Target, a cupin: MEELEFSERIEKPWGHELIWAKSCSGDGYVGKILFIKAGHRLSFQYHEEKEETILVKSGTLYLETEGFVDKPEKRKVIKLEPGKTFYIAPFYTHRFMAEENDVELIEVSTTQLEDVVRLEDDYGR

Starting antibody Fv: VH: QVQLVQSGAEVKKPGSSVKVSCKASGGHFSIYVINWVRQAPGQGLEWMGGIIVRYGTTNYAQKFQGRVTITADKSTSTAYMELSSLRSEDTAVYYCARSFPVNLGTTPELDVWGQGTTVTVSS VL: QSVLTQPPSASGTPGQRVTISCSGSSSNIGRYSVNWYQQLPGTAPKLLIYDNDDRASGVPDRFSGSKSGTSASLAISGLQSEDEADYYCAASESSNGSVVFGGGIKLTVL

Structure prediction before any mutation:
Amino acid sequence: MEELEFSERIEKPWGHELIWAKSCSGDGYVGKILFIKAGHRLSFQYHEEKEETILVKSGTLYLETEGFVDKPEKRKVIKLEPGKTFYIAPFYTHRFMAEENDVELIEVSTTQLEDVVRLEDDYGR
Amino acid sequence: QVQLVQSGAEVKKPGSSVKVSCKASGGHFSIYVINWVRQAPGQGLEWMGGIIVRYGTTNYAQKFQGRVTITADKSTSTAYMELSSLRSEDTAVYYCARSFPVNLGTTPELDVWGQGTTVTVSS
Amino acid sequence: QSVLTQPPSASGTPGQRVTISCSGSSSNIGRYSVNWYQQLPGTAPKLLIYDNDDRASGVPDRFSGSKSGTSASLAISGLQSEDEADYYCAASESSNGSVVFGGGIKLTVL
């Protein structure tokens, strides 16, 4: 097994993140890998400036959303198999969930890493 | 609620230009795509182009490439469409409409429309 | 040339079910979601159906959308006189957010 190169590992109650790319030159960008343990889910949240695109590397991701804060929709769950991508714009509500299998996501984003508005959180944060 | 309010009707001569404004109120203008759609009398809808407000990135229908310029001013929450080298067949109602940046495989959803701006081109 | 094709007109009587078609190609409907717009006389278009089959806010459940291959359909059950309007299908032809409209279909309620 090859060792992953990364600049930062961040522990989370649902798993962990590895930041493998970070640039503040120009507008900047961030690349991360999210490791979500089976049976765990992230907060239901949105961002005010951060935008991101995820790619499902392994496992089946369940993405819960109510659409944009500006245009709310009935809550739904989108099933994303490995190889699928999903763009998350600012003010788009979302929750990443893993069920039977661990989920690995590759994420690229803008640099606003602290930009999170949590609407629902299993972990009391 | 987001509303789009457009500038008033215009009468133009062939060969001139027109610039139509579209002011957004409510919502978060910077995250929108502002689309421009026209409708000639008795005809169907025709998409002209759009602008991703956050980045100023434009996409124009091939038919209008070279004649249309779409801009946005975040400080006034206003988008603009300028059509140059006007001809009589450019007589139409011009609408602005909001969508959001799309995911792969989705079509922009024009869910809020301005009231329309009538542009009449006559000699 | 990528053009979404709709019949120019359709008609029905109150209470009927009417289906309005939209034909495209693998480069548009075959690859991108379909939206439907209603345009009442003298007004701006209104989003009716998005993402193939989701109803926009305030749209009655007698309106339904579907997509199969390179074709899409809008069904109106329990037809009412206020449903008399022009109906447009729309789809993208690119990942950069372009939109192509069908030619429109005038629905007459007899």

The site combined an acidic patch (Glu49, Glu51), a charged loop (Asp70, Lys71, Glu73) and a largely aromatic surface (Phe68, Phe86, Tyr87, Pro90, Phe91). Binder residues are marked HC for heavy chain or LC for light chain; unmarked residues are the target's, and each chain is numbered sequentially. All complexes were modeled, so structures and binding outcomes alike were predictions, not measurements.

## Variant 1

HC G27H and H28L replaced a glycine that grazed Asp70 and a histidine that hydrogen-bonded to Asp70 and lay against Phe91. When they entered the starting design, predicted binding declined sharply. No reliable complex emerged, but leucine could not have supplied histidine's side-chain hydrogen bond.

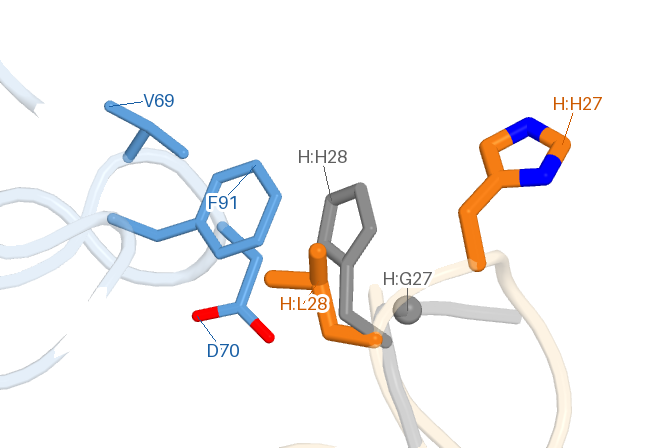
HC H28L and G27H beside Val69, Asp70 and Phe91, with old side chains gray, new ones orange and target residues blue. The close-ups each come from a single predicted structure, whose polar contacts are dashed; only those that persist from model to model count as bonds in the text.

## Variant 2

HC P101L replaced a proline resting on Tyr87, while HC T106H and LC S94N altered residues without lasting contacts. The predicted effect was stronger binding, and this became the working design. HC Leu101 still met Tyr87, and HC Phe100 gained contact with Asp70. Leucine may have let the loop settle better, though no substitution was tested alone.

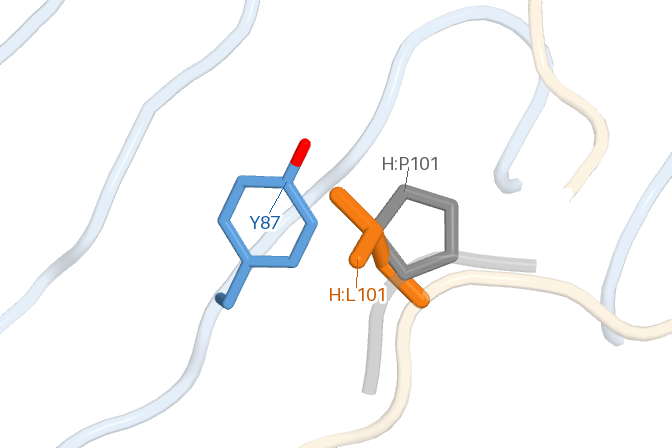
HC P101L beside target Tyr87.

## Variant 3

HC I31L and Y55N changed an isoleucine touching Phe68, Pro90 and Phe91, and a tyrosine hydrogen-bonded to Glu51. Computed binding was much weaker than the working design's. HC Leu31 kept the same partners, but HC Asn55 made no steady contact, probably being too short to reach Glu51.

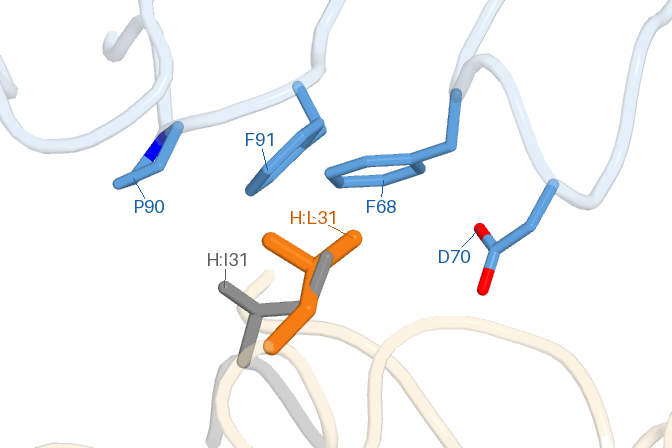
HC I31L with target Phe68, Asp70, Pro90 and Phe91.

## Variant 4

HC I31H and F100L replaced that same isoleucine and a phenylalanine spanning Phe68, Asp70 and Lys71. They left a far weaker predicted binder. HC His31 bonded to the Glu48 backbone but lost Phe68, and HC Leu100 retained only Phe68. HC His28 and HC Tyr32 lost their hydrogen bonds to Asp70, suggesting a loosened hold on the charged loop.

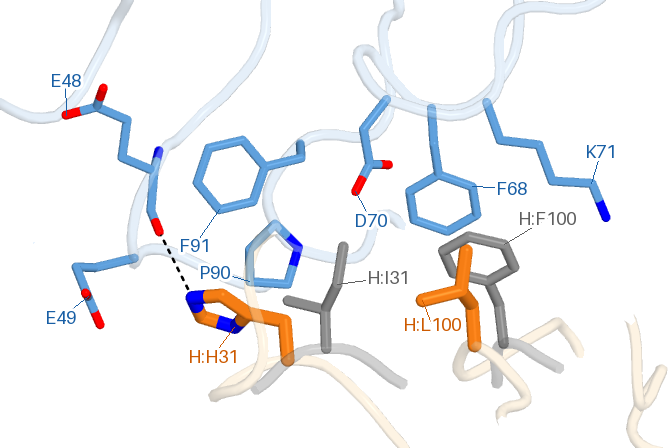
HC I31H and F100L with target Glu48, Phe68, Asp70, Lys71, Pro90 and Phe91.

## Variant 5

HC L101Y and N103M changed two neighbors of Tyr87; the asparagine also bonded to its backbone and touched Phe86. Once they were made, the modeled interaction was undermined. HC Tyr101 stayed against Tyr87, but HC Met103 hardly reached it. Methionine's inability to replace the amide's hydrogen bond plausibly contributed.

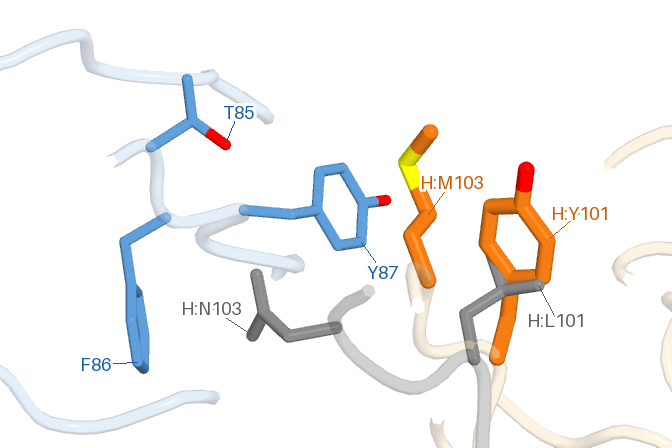
HC N103M and L101Y along target Thr85, Phe86 and Tyr87.

## Variant 6

HC I31V and L101V shortened side chains on the aromatic surface, and HC E109K reversed a charge paired with Lys71 but close to Glu73. Predicted affinity was about level, and the working design was retained. Both valines kept hydrophobic contacts, though HC Val31 lost Phe68. HC Lys109 formed a salt bridge with Glu73 and HC Arg98 with Asp70, perhaps offsetting the separation of HC His28 from Asp70.

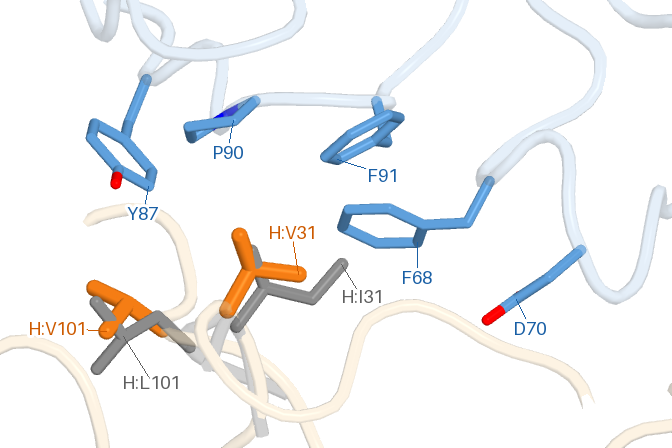
HC I31V and L101V with target Phe68, Asp70, Tyr87, Pro90 and Phe91.

## Variant 7

HC G27K and H28F replaced the glycine beside Asp70 and the histidine bonded to it. When they entered the working design, predicted binding fell steeply. The binder could not be placed with confidence. Phenylalanine offered a ring without histidine's polar nitrogens, which may have suited the aspartate poorly.

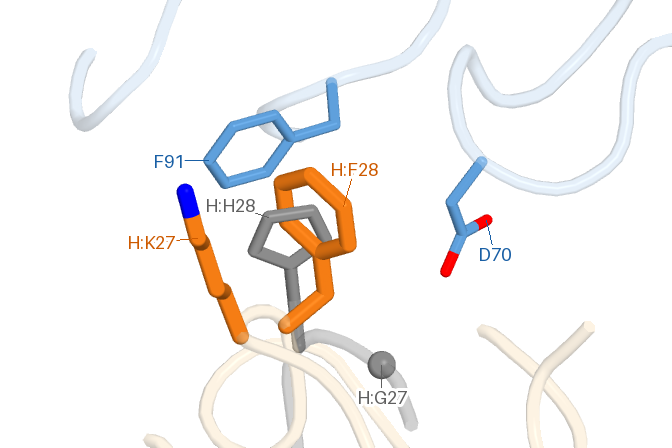
HC H28F and G27K near target Asp70 and Phe91.

## Variant 8

HC V102R and LC D54E altered residues that had no stable target contact. The expected effect was stronger binding, and both were carried forward. HC Arg102 lay against Phe68, while LC Glu54 only brushed Lys76. Lys71 gained a hydrogen bond from LC Tyr50 and lost its salt bridge to HC Asp111. Arginine's longer reach probably added useful packing, although its share was not isolated.

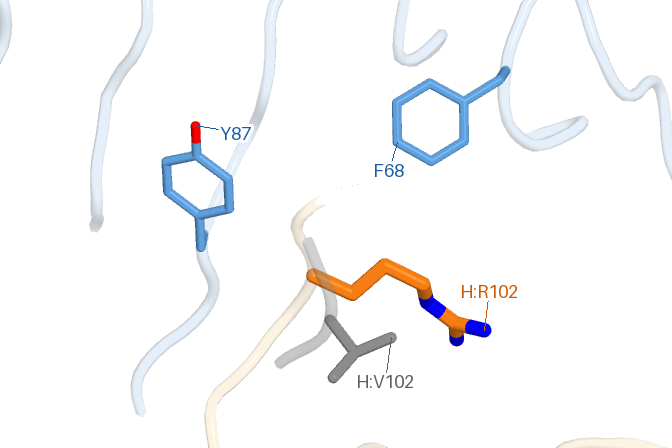
HC V102R with target Phe68 and Tyr87.

## Variant 9

HC Y32H, HC R54K and LC Y50R changed, respectively, polar partners of Asp70, of Glu49 and Glu51, and of Lys71 and Glu73. Binding was computed to be far weaker. With no dependable pose, the cause stayed unresolved; lysine kept the charge but perhaps could not reproduce arginine's spread of hydrogen bonds.

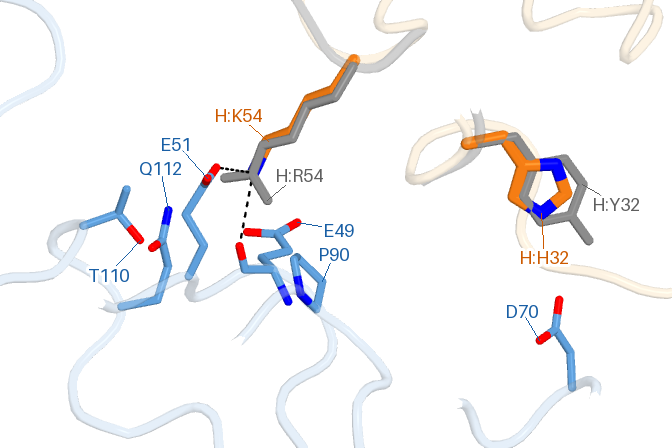
HC R54K and Y32H with target Glu49, Glu51, Asp70 and Pro90.

## Variant 10

HC R54G removed the side chain bridging Glu51 and the Glu49 backbone, and HC F100Y added a hydroxyl to the ring against Phe68, Asp70 and Lys71. The pair left a much weaker binder in the prediction. No trustworthy complex resulted. Losing the salt bridge was a plausible cause, though the hydroxyl could also have interfered.

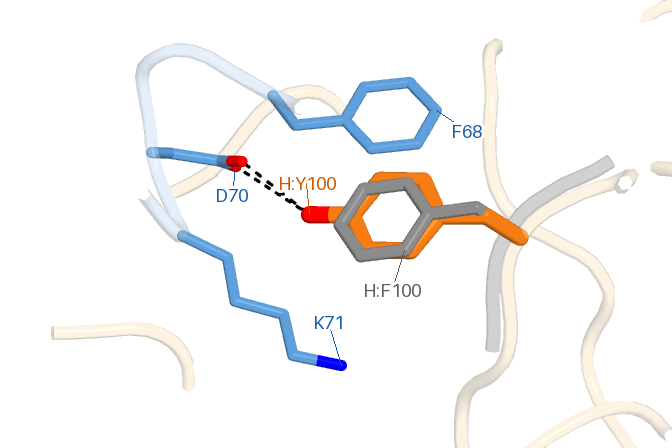
HC F100Y beside target Phe68, Asp70 and Lys71.

## Variant 11

HC G27K and H28T replaced the glycine skimming Asp70 and the histidine contacting Asp70 and Phe91. With both made, the predicted interaction was severely undermined. HC Lys27 found no steady partner. HC Thr28 touched Phe91 and still hydrogen-bonded to Asp70, but the backbone hydrogen bond disappeared, and HC Tyr32 and HC Phe100 both lost Asp70. A polar side chain alone apparently could not preserve the arrangement.

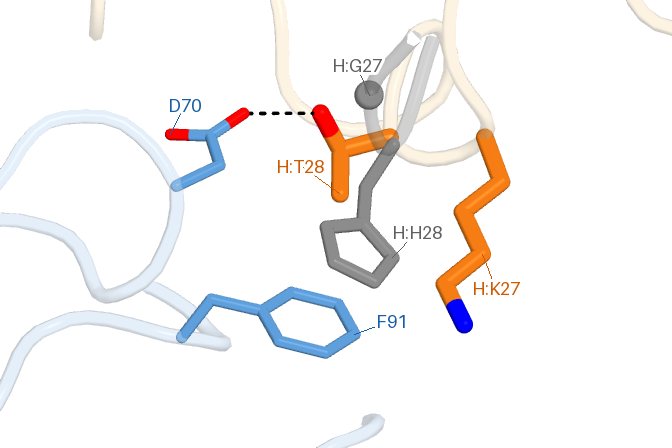
HC H28T and G27K near target Asp70 and Phe91.

## Variant 12

HC N103S shortened the residue lying along Phe86 and Tyr87, and LC A56P changed one without regular contacts. The variant came out near parity in predicted affinity and was not adopted. HC Ser103 gave up the packing but kept the hydrogen bond to the Tyr87 backbone, while LC Tyr50 lost its bond to Lys71. Set beside the methionine variant, this suggested that the backbone bond mattered more than bulk.

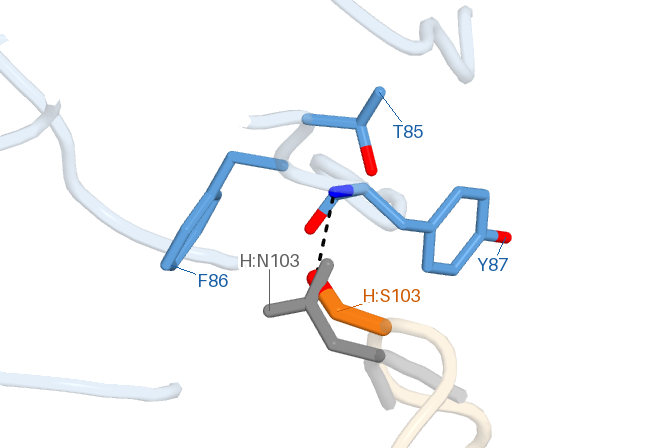
HC N103S along target Thr85, Phe86 and Tyr87.

## Variant 13

HC G27M enlarged the glycine near Asp70, and HC L101A trimmed the leucine on Tyr87. On their introduction, predicted binding dropped heavily. The model gave no reliable contacts to explain this. Alanine may have been too small to cover Tyr87, or the glycine may have permitted a necessary backbone shape.

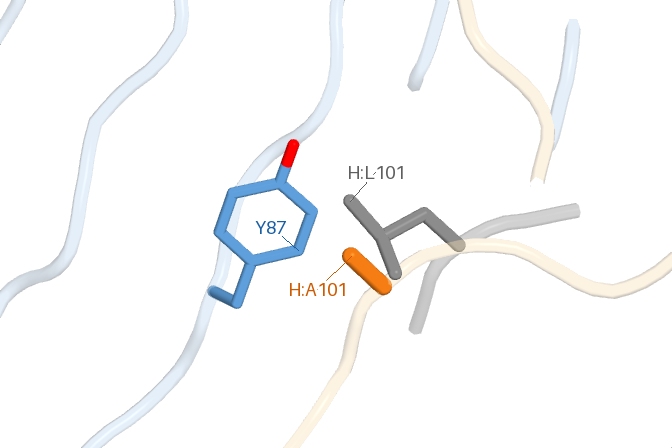
HC L101A beside target Tyr87.

## Variant 14

HC L104P and LC D51E changed residues with no persistent target contact. The predicted effect was stronger binding, and this became the working design. Neither new residue engaged the target steadily, but HC Arg102 gained a salt bridge to Glu73 while also approaching the like-charged Lys71. Proline may have stiffened the loop in a useful shape, though the contacts did not show which substitution helped.

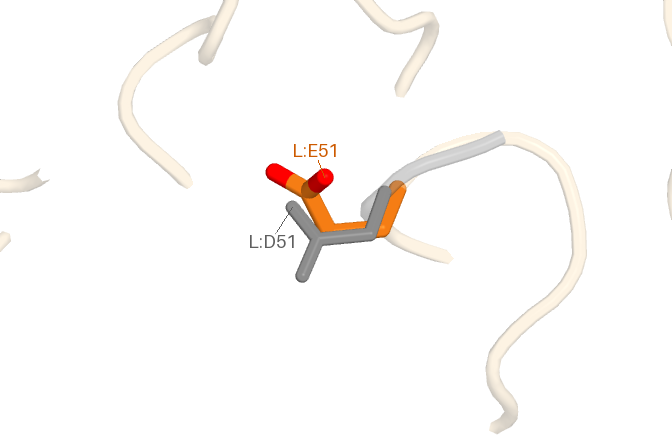
LC D51E, with no target residue near enough to draw.

## Variant 15

HC R98K and F100Q replaced an arginine at the fringe of Asp70 and Lys71 and the phenylalanine covering both and Phe68. The computed result was much weaker binding. HC Lys98 had no steady contact, and HC Gln100 kept only Phe68. Asp70 lost its hydrogen bonds with HC His28 and its packing with HC Tyr32. As in variant 4, the ring seemed to have supported its neighbors.

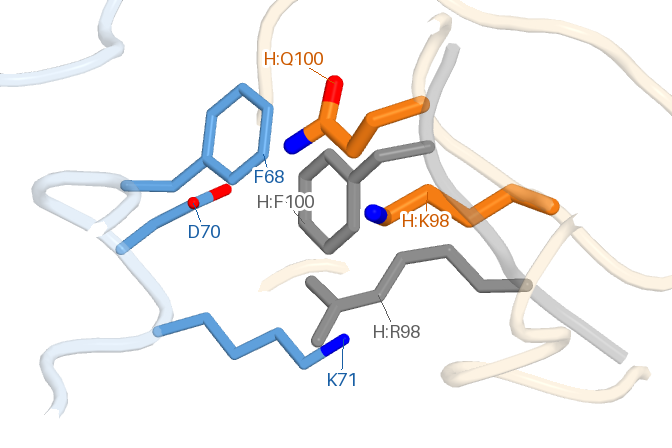
HC F100Q and R98K with target Phe68, Asp70 and Lys71.

## The final design and the target's preferences

Variant 14 was the best overall, with a confidently modeled interface and far better predicted binding than the start. It carried HC P101L, V102R, L104P and T106H, and LC D51E, D54E and S94N.

Final sequence: VH: QVQLVQSGAEVKKPGSSVKVSCKASGGHFSIYVINWVRQAPGQGLEWMGGIIVRYGTTNYAQKFQGRVTITADKSTSTAYMELSSLRSEDTAVYYCARSFLRNPGHTPELDVWGQGTTVTVSS VL: QSVLTQPPSASGTPGQRVTISCSGSSSNIGRYSVNWYQQLPGTAPKLLIYENDERASGVPDRFSGSKSGTSASLAISGLQSEDEADYYCAASENSNGSVVFGGGIKLTVL

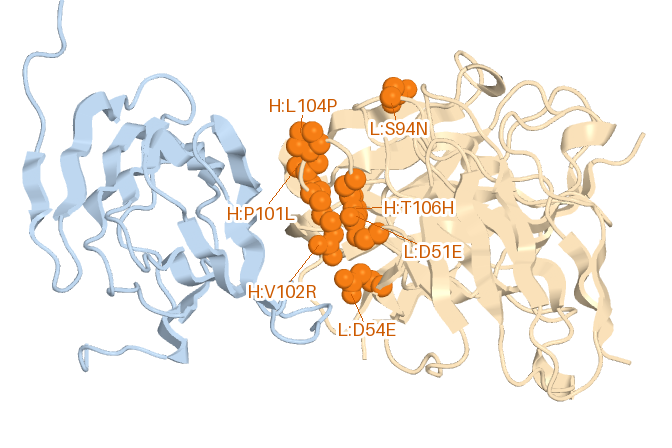
The final complex, with the target pale blue, the binder pale orange and side chains differing from the start as orange spheres.

The predictions favored surrounding Asp70 with hydrogen-bonding rings, HC His28 and HC Tyr32, supported by aromatic HC Phe100. The acidic patch suited the charge of HC Arg54 and the long-reaching hydroxyl of HC Tyr55. The aromatic surface suited aliphatic side chains at HC 31 and 101, with a small polar residue at HC 103 for the Tyr87 backbone. Lys71 and Glu73 were met by LC Tyr50 and the complementary charges of HC Glu109 and HC Arg102.

Every predicted gain preserved the ring residues around Asp70 and included a change within HC 101 to 104. The predictions argued against replacing HC Gly27, His28, Arg54 or Phe100: every variant that did so fared far worse, although each carried other substitutions too.